User: The target is small ribosomal subunit protein bS18: MAPSARNRKPGARSMAKAAALRKPKKKVNPLDKDGITYIDYKDTALLRKFISDRGKIRARRVTGVTSQQQRQIARAVKNAREMALLPYTATAR

The starting antibody Fv, numbered sequentially along its heavy (H:) and light (L:) chains, is: VH: QVQLQESGPGLVKPSETLSLTCAVSGYSISGDYYWGWIRQPPGKGLEWIGSIHARGITSYNPSLKSRVTISVDTSKNQFSLKLSSVTAADTAVYYCAGVDMGTGSIDNWGQGTLVTVSS VL: QSVLTQPPSVSAAPGQKVTISCSGSSSRFGWRDISWYQQLPGTAPKRLIYDNNKRASGIPDRFSGSKSGTSATLGITGLQTGDEADYYCGTEGSGIRYVFGGGTKLEIK

A model of the two together, with the target as the first chain:
């Protein structure tokens, strides 16, 4: 029988709804606002907007992007680093 | 401190190849920079010629692309420019530059070298 | 291919303030990181501002940068005769491309 992530405790679903209700203020999704549907790994200026000063990809809570967009950003950042367009290590700013 | 110094002939005959080298000191050419060539004709603005990363791709100004080759020699910590089939319009001060990959800005410039294309 | 437009010249008296604009034609201008470079007569350019509004090391705070909409601005207050120079905005293009504005001559009169 396949493992079922759907059998989570009822409290986990309830806690997720409560956390959503306590979010500060809604963020405008900047990619949707500007009609950006494809995240090009060569567009390093765009990618840097989603990378913190310590070199980590910013959380969705901060940026307002969807989970699919977050995965596209992560893939593009990885590709940009592999192609030597972005550094791997944090850079002081 | 990263330092850049251009070298090469200051006079090139028309139809020949302009060839310059930039020595990088104080930092590995394979580090978190990409390296560019920029020129400035007398009395005119800055024109990006092209860029190279030691581990990555090259990129060239489309208006010059057919005549430009940029290469890197990691063992000498140098990168170079060749611009073929030159004319008087290629007379300019040529700068090498280091672009910080973390910011996307040029934080180091060479002092510049004047190259004159004349018979 | 991005185009960055600057006024050809601006002028002001010593002690005054001046602003130099840099306009982009692309809808993606809001996502660009704009840098500013000063070129004193007979010298190589040097970086003044990066990331739109951050001063490079050693640059006094009378130099400032901002960006809004499709325009970026370099501000210089307390103008000195030594500020007479050419000023260029610049930004990365796709990949490892780079783009400069046409440059602005600052005259101190």

Reply: All structures here are predicted, and the binding outcomes are computed from their interfaces, not measured.

User: Could H: tyrosine 34 to arginine, with H: glycine 102 to serine, give a tighter hold?

Reply: Yes, a tighter hold is predicted, making this the best design so far. H:Tyr34 has no stable contact, whereas arginine hydrogen-bonds to the target's Leu85 backbone, perhaps outweighing repulsion from nearby Arg48. H:Ser102 keeps the backbone hydrogen bond to Arg48 but loses the one to Arg93. Neither mutation can be credited alone.

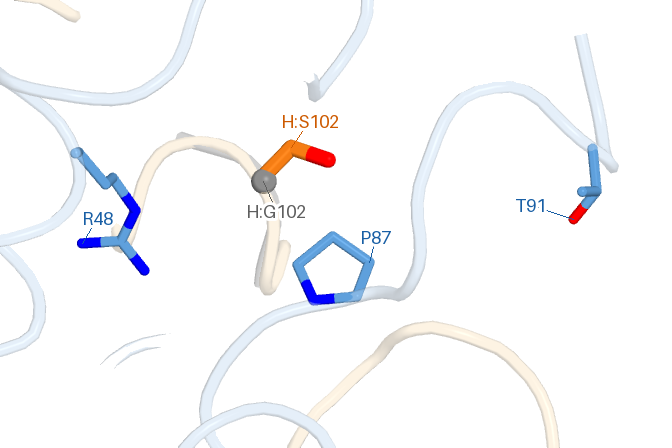
H: glycine 102 to serine, with the old residue gray, the new orange, and target Arg48, Pro87 and Thr91 blue. Throughout, dashed lines are the polar contacts of just the one model drawn; the text goes by what most predictions agree on, which may be fewer bonds.

User: Say whether H: arginine 55 to isoleucine, with L: arginine 32 to serine, hurts or helps.

Reply: Neither, by prediction, so both are dropped. H:Ile55 trades a hydrogen bond to the Glu82 backbone for packing on Ala84, and L:Ser32 gives up a salt bridge with Asp43. Both lost bonds seem dispensable or compensated.

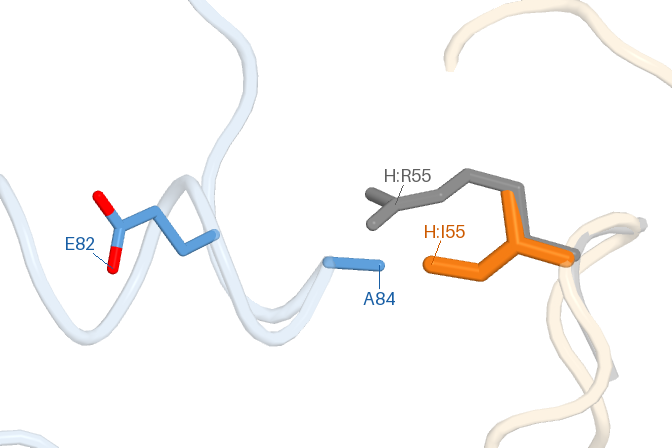
H: arginine 55 to isoleucine near Glu82 and Ala84, with the old binder overlaid on the new pose.

User: Which way does binding move with H: methionine 101 to leucine and L: glutamate 92 to isoleucine?

Reply: Downward, in the model. H:Leu101 keeps methionine's contacts and adds Leu85. L:Ile92, however, can form neither glutamate's salt bridge with Arg48 nor its hydrogen bond to Thr44, making it the likelier cause.

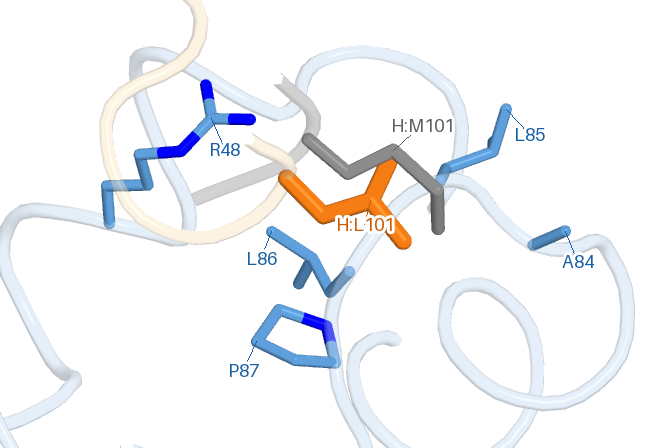
H: methionine 101 to leucine, beside Arg48 and Ala84 through Pro87.

User: Tell me what H: histidine 53 to tyrosine, with L: aspartate 33 to isoleucine, does to affinity.

Reply: It lowers predicted affinity sharply. H:His53 lies against Ala84 and L:Asp33 pairs with Lys49, so added bulk or lost charge could be responsible. The variant cannot be placed reliably on the target, leaving its contacts uncertain.

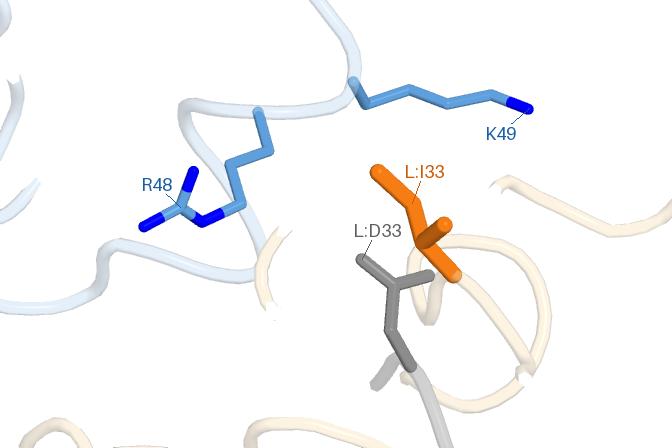
L: aspartate 33 to isoleucine, with Arg48 and Lys49.

User: Could H: arginine 55 to lysine, with L: serine 94 to glycine, tighten the hold?

Reply: No, the predicted hold stays similar, and neither is kept. H:Lys55 loses the Glu82 backbone bond, again suggesting it matters little. L:Ser94 only grazes Lys42, so glycine has little to lose.

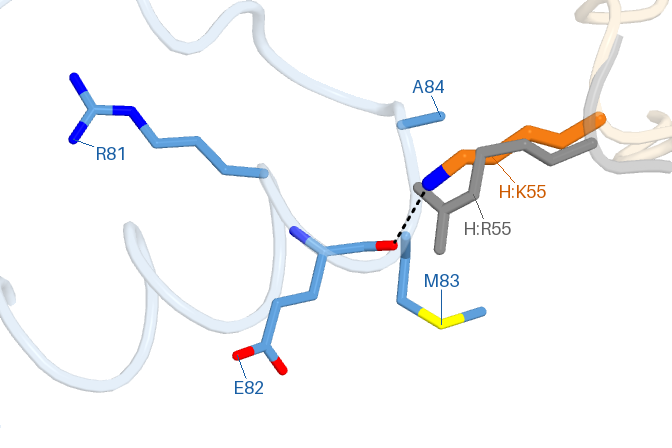
H: arginine 55 to lysine, beside Arg81 through Ala84.

User: Does H: aspartate 32 to glutamate, with H: methionine 101 to proline, hurt or help?

Reply: It hurts predicted binding. H:Glu32 rests on Pro87 just as aspartate does. H:Pro101 retains Pro87 and the backbone bond to Arg48 but loses Ala84 and Leu86, probably because its compact ring cannot span this hydrophobic patch.

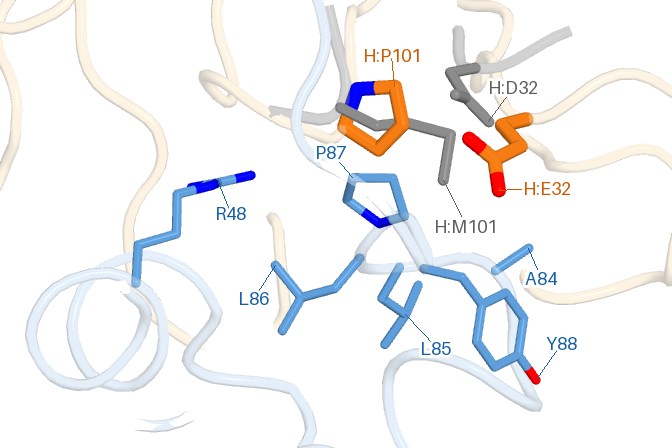
H: methionine 101 to proline and H: aspartate 32 to glutamate, near Arg48, Ala84, Leu86 and Pro87.

User: Indicate the direction of any change for L: glycine 95 to leucine with L: isoleucine 96 to methionine.

Reply: Predicted binding deteriorates. L:Leu95 preserves the backbone-to-backbone bond with Lys42 and adds packing there. L:Met96 keeps Leu85 but loses Thr44, while L:Trp31 stops packing on Asp34. These modest shifts don't clearly explain the decline.

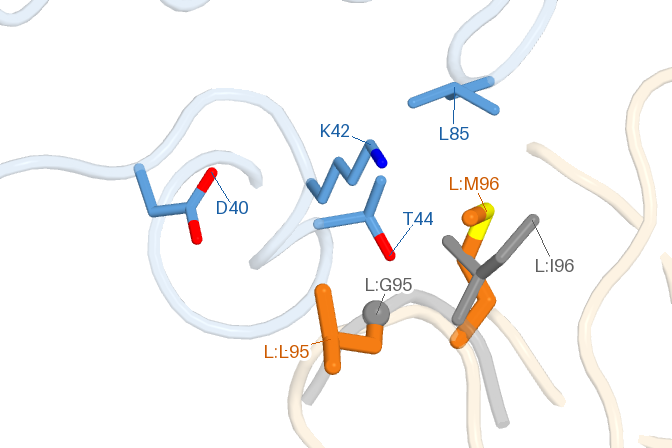
L: isoleucine 96 to methionine and L: glycine 95 to leucine, near Lys42, Thr44 and Leu85.

User: What does H: glycine 104 to tyrosine, with L: asparagine 52 to proline, do to affinity?

Reply: It greatly lowers the computed affinity. Tyrosine presses on Arg48, which glycine only brushes, and Arg48 loses its bonds to the H:Met101 and H:Ser102 backbones while gaining a salt bridge with L:Asp33. The ring plausibly displaces it. L:Pro52 loses only a faint contact with Lys49, though it might also distort its loop.

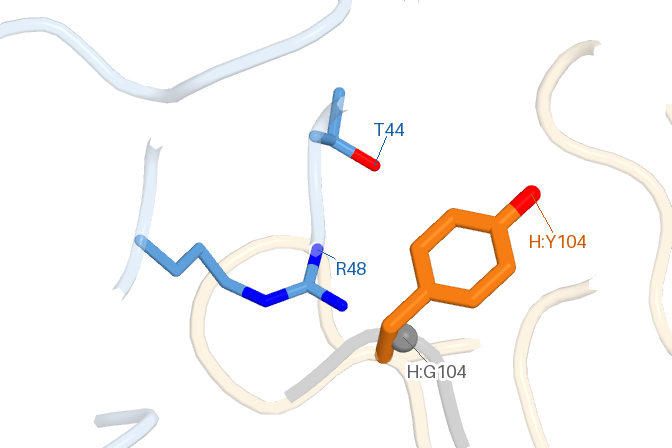
H: glycine 104 to tyrosine, with Thr44 and Arg48.

User: Could H: aspartate 32 to asparagine, with H: isoleucine 57 to leucine, strengthen the hold?

Reply: No, the modelled hold is about the same, so neither carries forward. H:Asn32 stays on Pro87 and adds a hydrogen bond to Thr91, while H:Leu57 stays on Met83 and adds Leu85. Extra contacts bring no evident gain here.

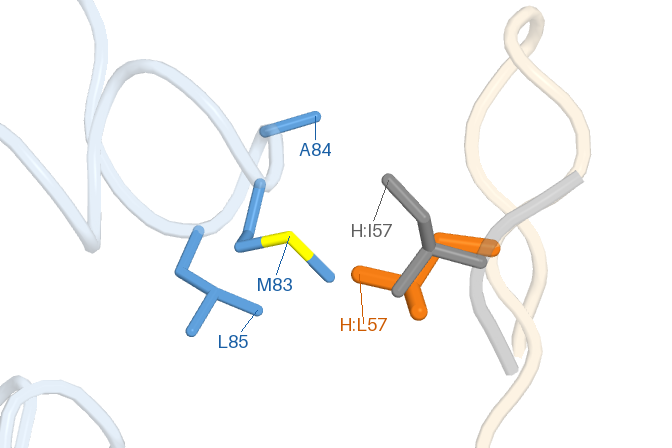
H: isoleucine 57 to leucine, beside Met83, Ala84 and Leu85.

User: Say whether H: serine 102 to asparagine, with H: glycine 104 to arginine, helps or hurts.

Reply: The pair is predicted to hurt. H:Arg104 puts bulk and like charge against Arg48, and H:Asn102 packs on Pro87. Backbone bonds from H:101 and H:102 to Arg48 vanish, as they do with tyrosine at H:104, suggesting that position needs to stay small. New bonds from H:Asp32 to Tyr88 and Thr89 evidently don't compensate.

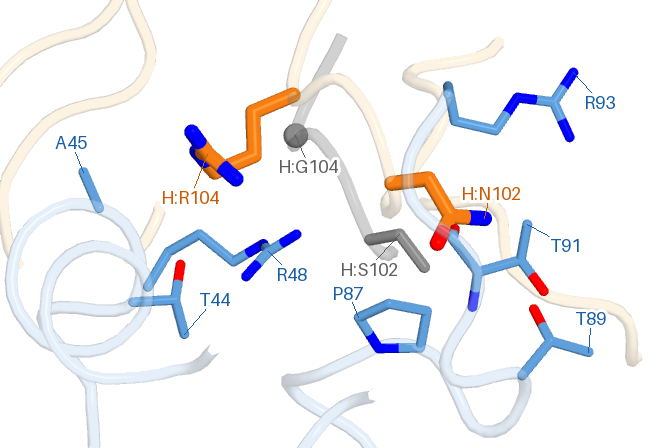
H: serine 102 to asparagine and H: glycine 104 to arginine, near Arg48 and Pro87.

User: Which way does binding go with H: aspartate 100 to asparagine and L: glutamate 92 to aspartate?

Reply: Upward, by prediction, and this becomes the best design so far. The shorter L:Asp92 still bonds to Thr44 and Arg48, and H:Asn100 skims Arg48 as aspartate does. Elsewhere, H:Arg34 switches to the Ala84 backbone and L:Ile96 gains Lys42. The mutated residues' own contacts don't explain the improvement.

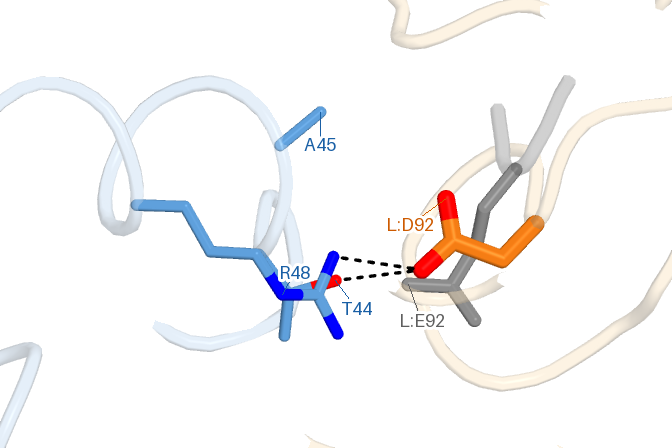
L: glutamate 92 to aspartate, with Thr44, Ala45 and Arg48.

User: Tell me what H: serine 102 to threonine, with L: serine 94 to asparagine, does to affinity.

Reply: It leaves predicted affinity essentially unchanged, so both serines stay. H:Thr102 keeps the backbone bond to Arg48, apparently with room for its extra methyl. L:Asn94, like serine, makes only glancing contact with Lys42, Asp43 and Thr44.

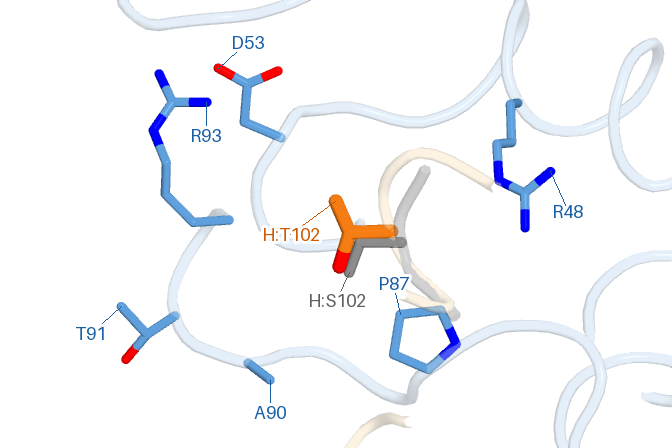
H: serine 102 to threonine, near Arg48, Pro87, Thr91 and Arg93.

User: Could H: threonine 103 to glycine, with L: isoleucine 96 to phenylalanine, give a tighter hold?

Reply: Yes, the predicted hold tightens, and both join the best design so far. L:Phe96 stays on Leu85 but leaves Lys42. H:Gly103 brushes Arg93 as well as Arg48, while H:Tyr33 and H:Asn100 now pack on Thr91. Removing the threonine side chain may let the target's tail settle closer, though phenylalanine could also contribute. The gain comes despite losing the L:Arg32 bridge to Asp43.

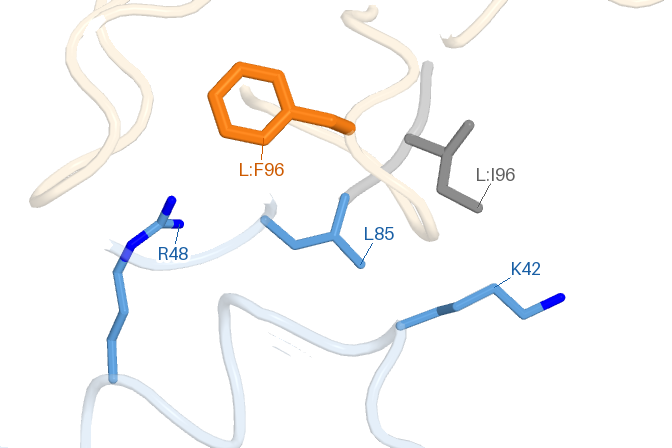
L: isoleucine 96 to phenylalanine, with Lys42, Arg48 and Leu85.

User: Does H: arginine 34 to glutamate, with H: glycine 103 to arginine, hurt or help?

Reply: It hurts predicted binding badly. H:Glu34 cannot donate arginine's hydrogen bond to the Ala84 backbone, and H:Arg103 brings a large cation toward Arg48. H:Tyr33 and H:Asn100 lose Thr91, and the latter also loses its bond to the Ala92 backbone. Either mutation may be unsettling the tail.

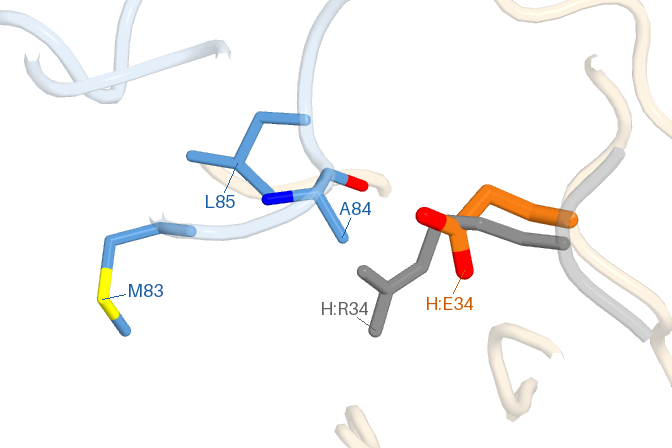
H: arginine 34 to glutamate, beside Met83, Ala84 and Leu85.

User: Indicate how binding shifts with L: tryptophan 31 to arginine and L: tyrosine 50 to threonine.

Reply: Downward, in the prediction. L:Trp31 hydrogen-bonds to Asp34 and nestles among Pro30, Ile36, Leu46, Lys49 and Phe50. Arginine keeps only Leu46 and adds a salt bridge with Asp43, while L:Thr50 loses tyrosine's packing on Arg93. The new charge pair seemingly cannot replace the aromatic surfaces.

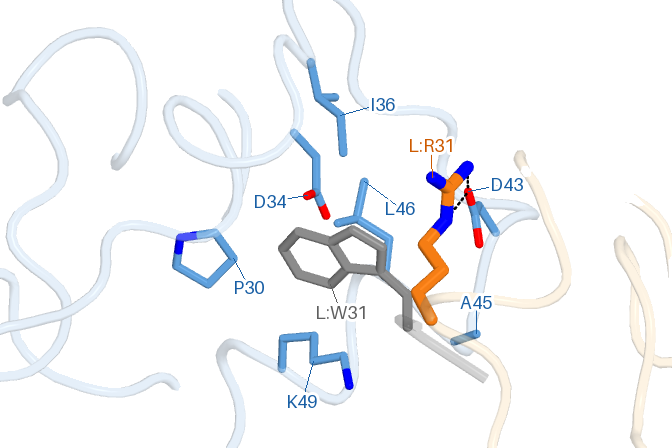
L: tryptophan 31 to arginine, near Pro30, Asp34, Ile36, Asp43, Leu46 and Lys49.

User: Which design is best overall, and what does this target want?

Reply: The design from step 13 is predicted to bind far better than the start, with a confidently modelled interface. It carries H:Arg34, H:Asn100, H:Ser102, H:Gly103, L:Asp92 and L:Phe96: VH: QVQLQESGPGLVKPSETLSLTCAVSGYSISGDYRWGWIRQPPGKGLEWIGSIHARGITSYNPSLKSRVTISVDTSKNQFSLKLSSVTAADTAVYYCAGVNMSGGSIDNWGQGTLVTVSS VL: QSVLTQPPSVSAAPGQKVTISCSGSSSRFGWRDISWYQQLPGTAPKRLIYDNNKRASGIPDRFSGSKSGTSATLGITGLQTGDEADYYCGTDGSGFRYVFGGGTKLEIK

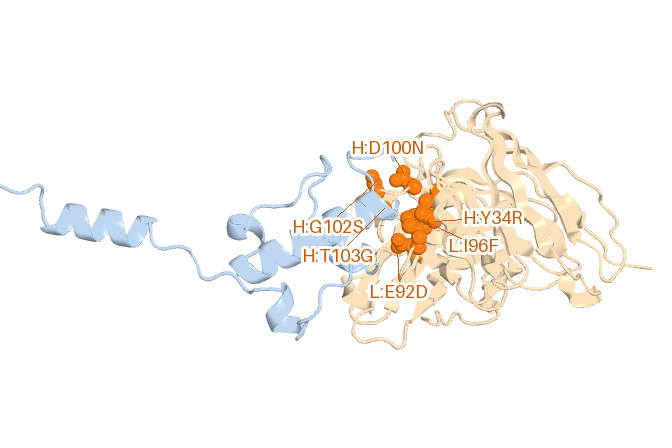
The final complex, with the target pale blue, the binder pale orange and changed side chains as orange spheres.

Mutations come in pairs, so individual preferences are inferred. Around the target's Arg48, the predictions favor backbone hydrogen bonds from H:101 and H:102, serine or threonine at H:102, glycines at H:103 and H:104, and an acid at L:92. They also favor keeping L:Asp33 opposite Lys49.

The hydrophobic stretch from Ala84 to Pro87 suits methionine at H:101, phenylalanine at L:96 and a long hydrogen-bond donor, arginine, at H:34. Tryptophan at L:31 covers the Ile36, Leu46 and Phe50 patch, while H:Asn100 and L:Tyr50 meet the tail. H:55, L:32 and L:94 look tolerant.

The predictions argue against crowding Arg48 with bulky or positive side chains at H:103 or H:104, replacing the interface acids with hydrophobic residues, and trading broad aromatic packing for a salt bridge.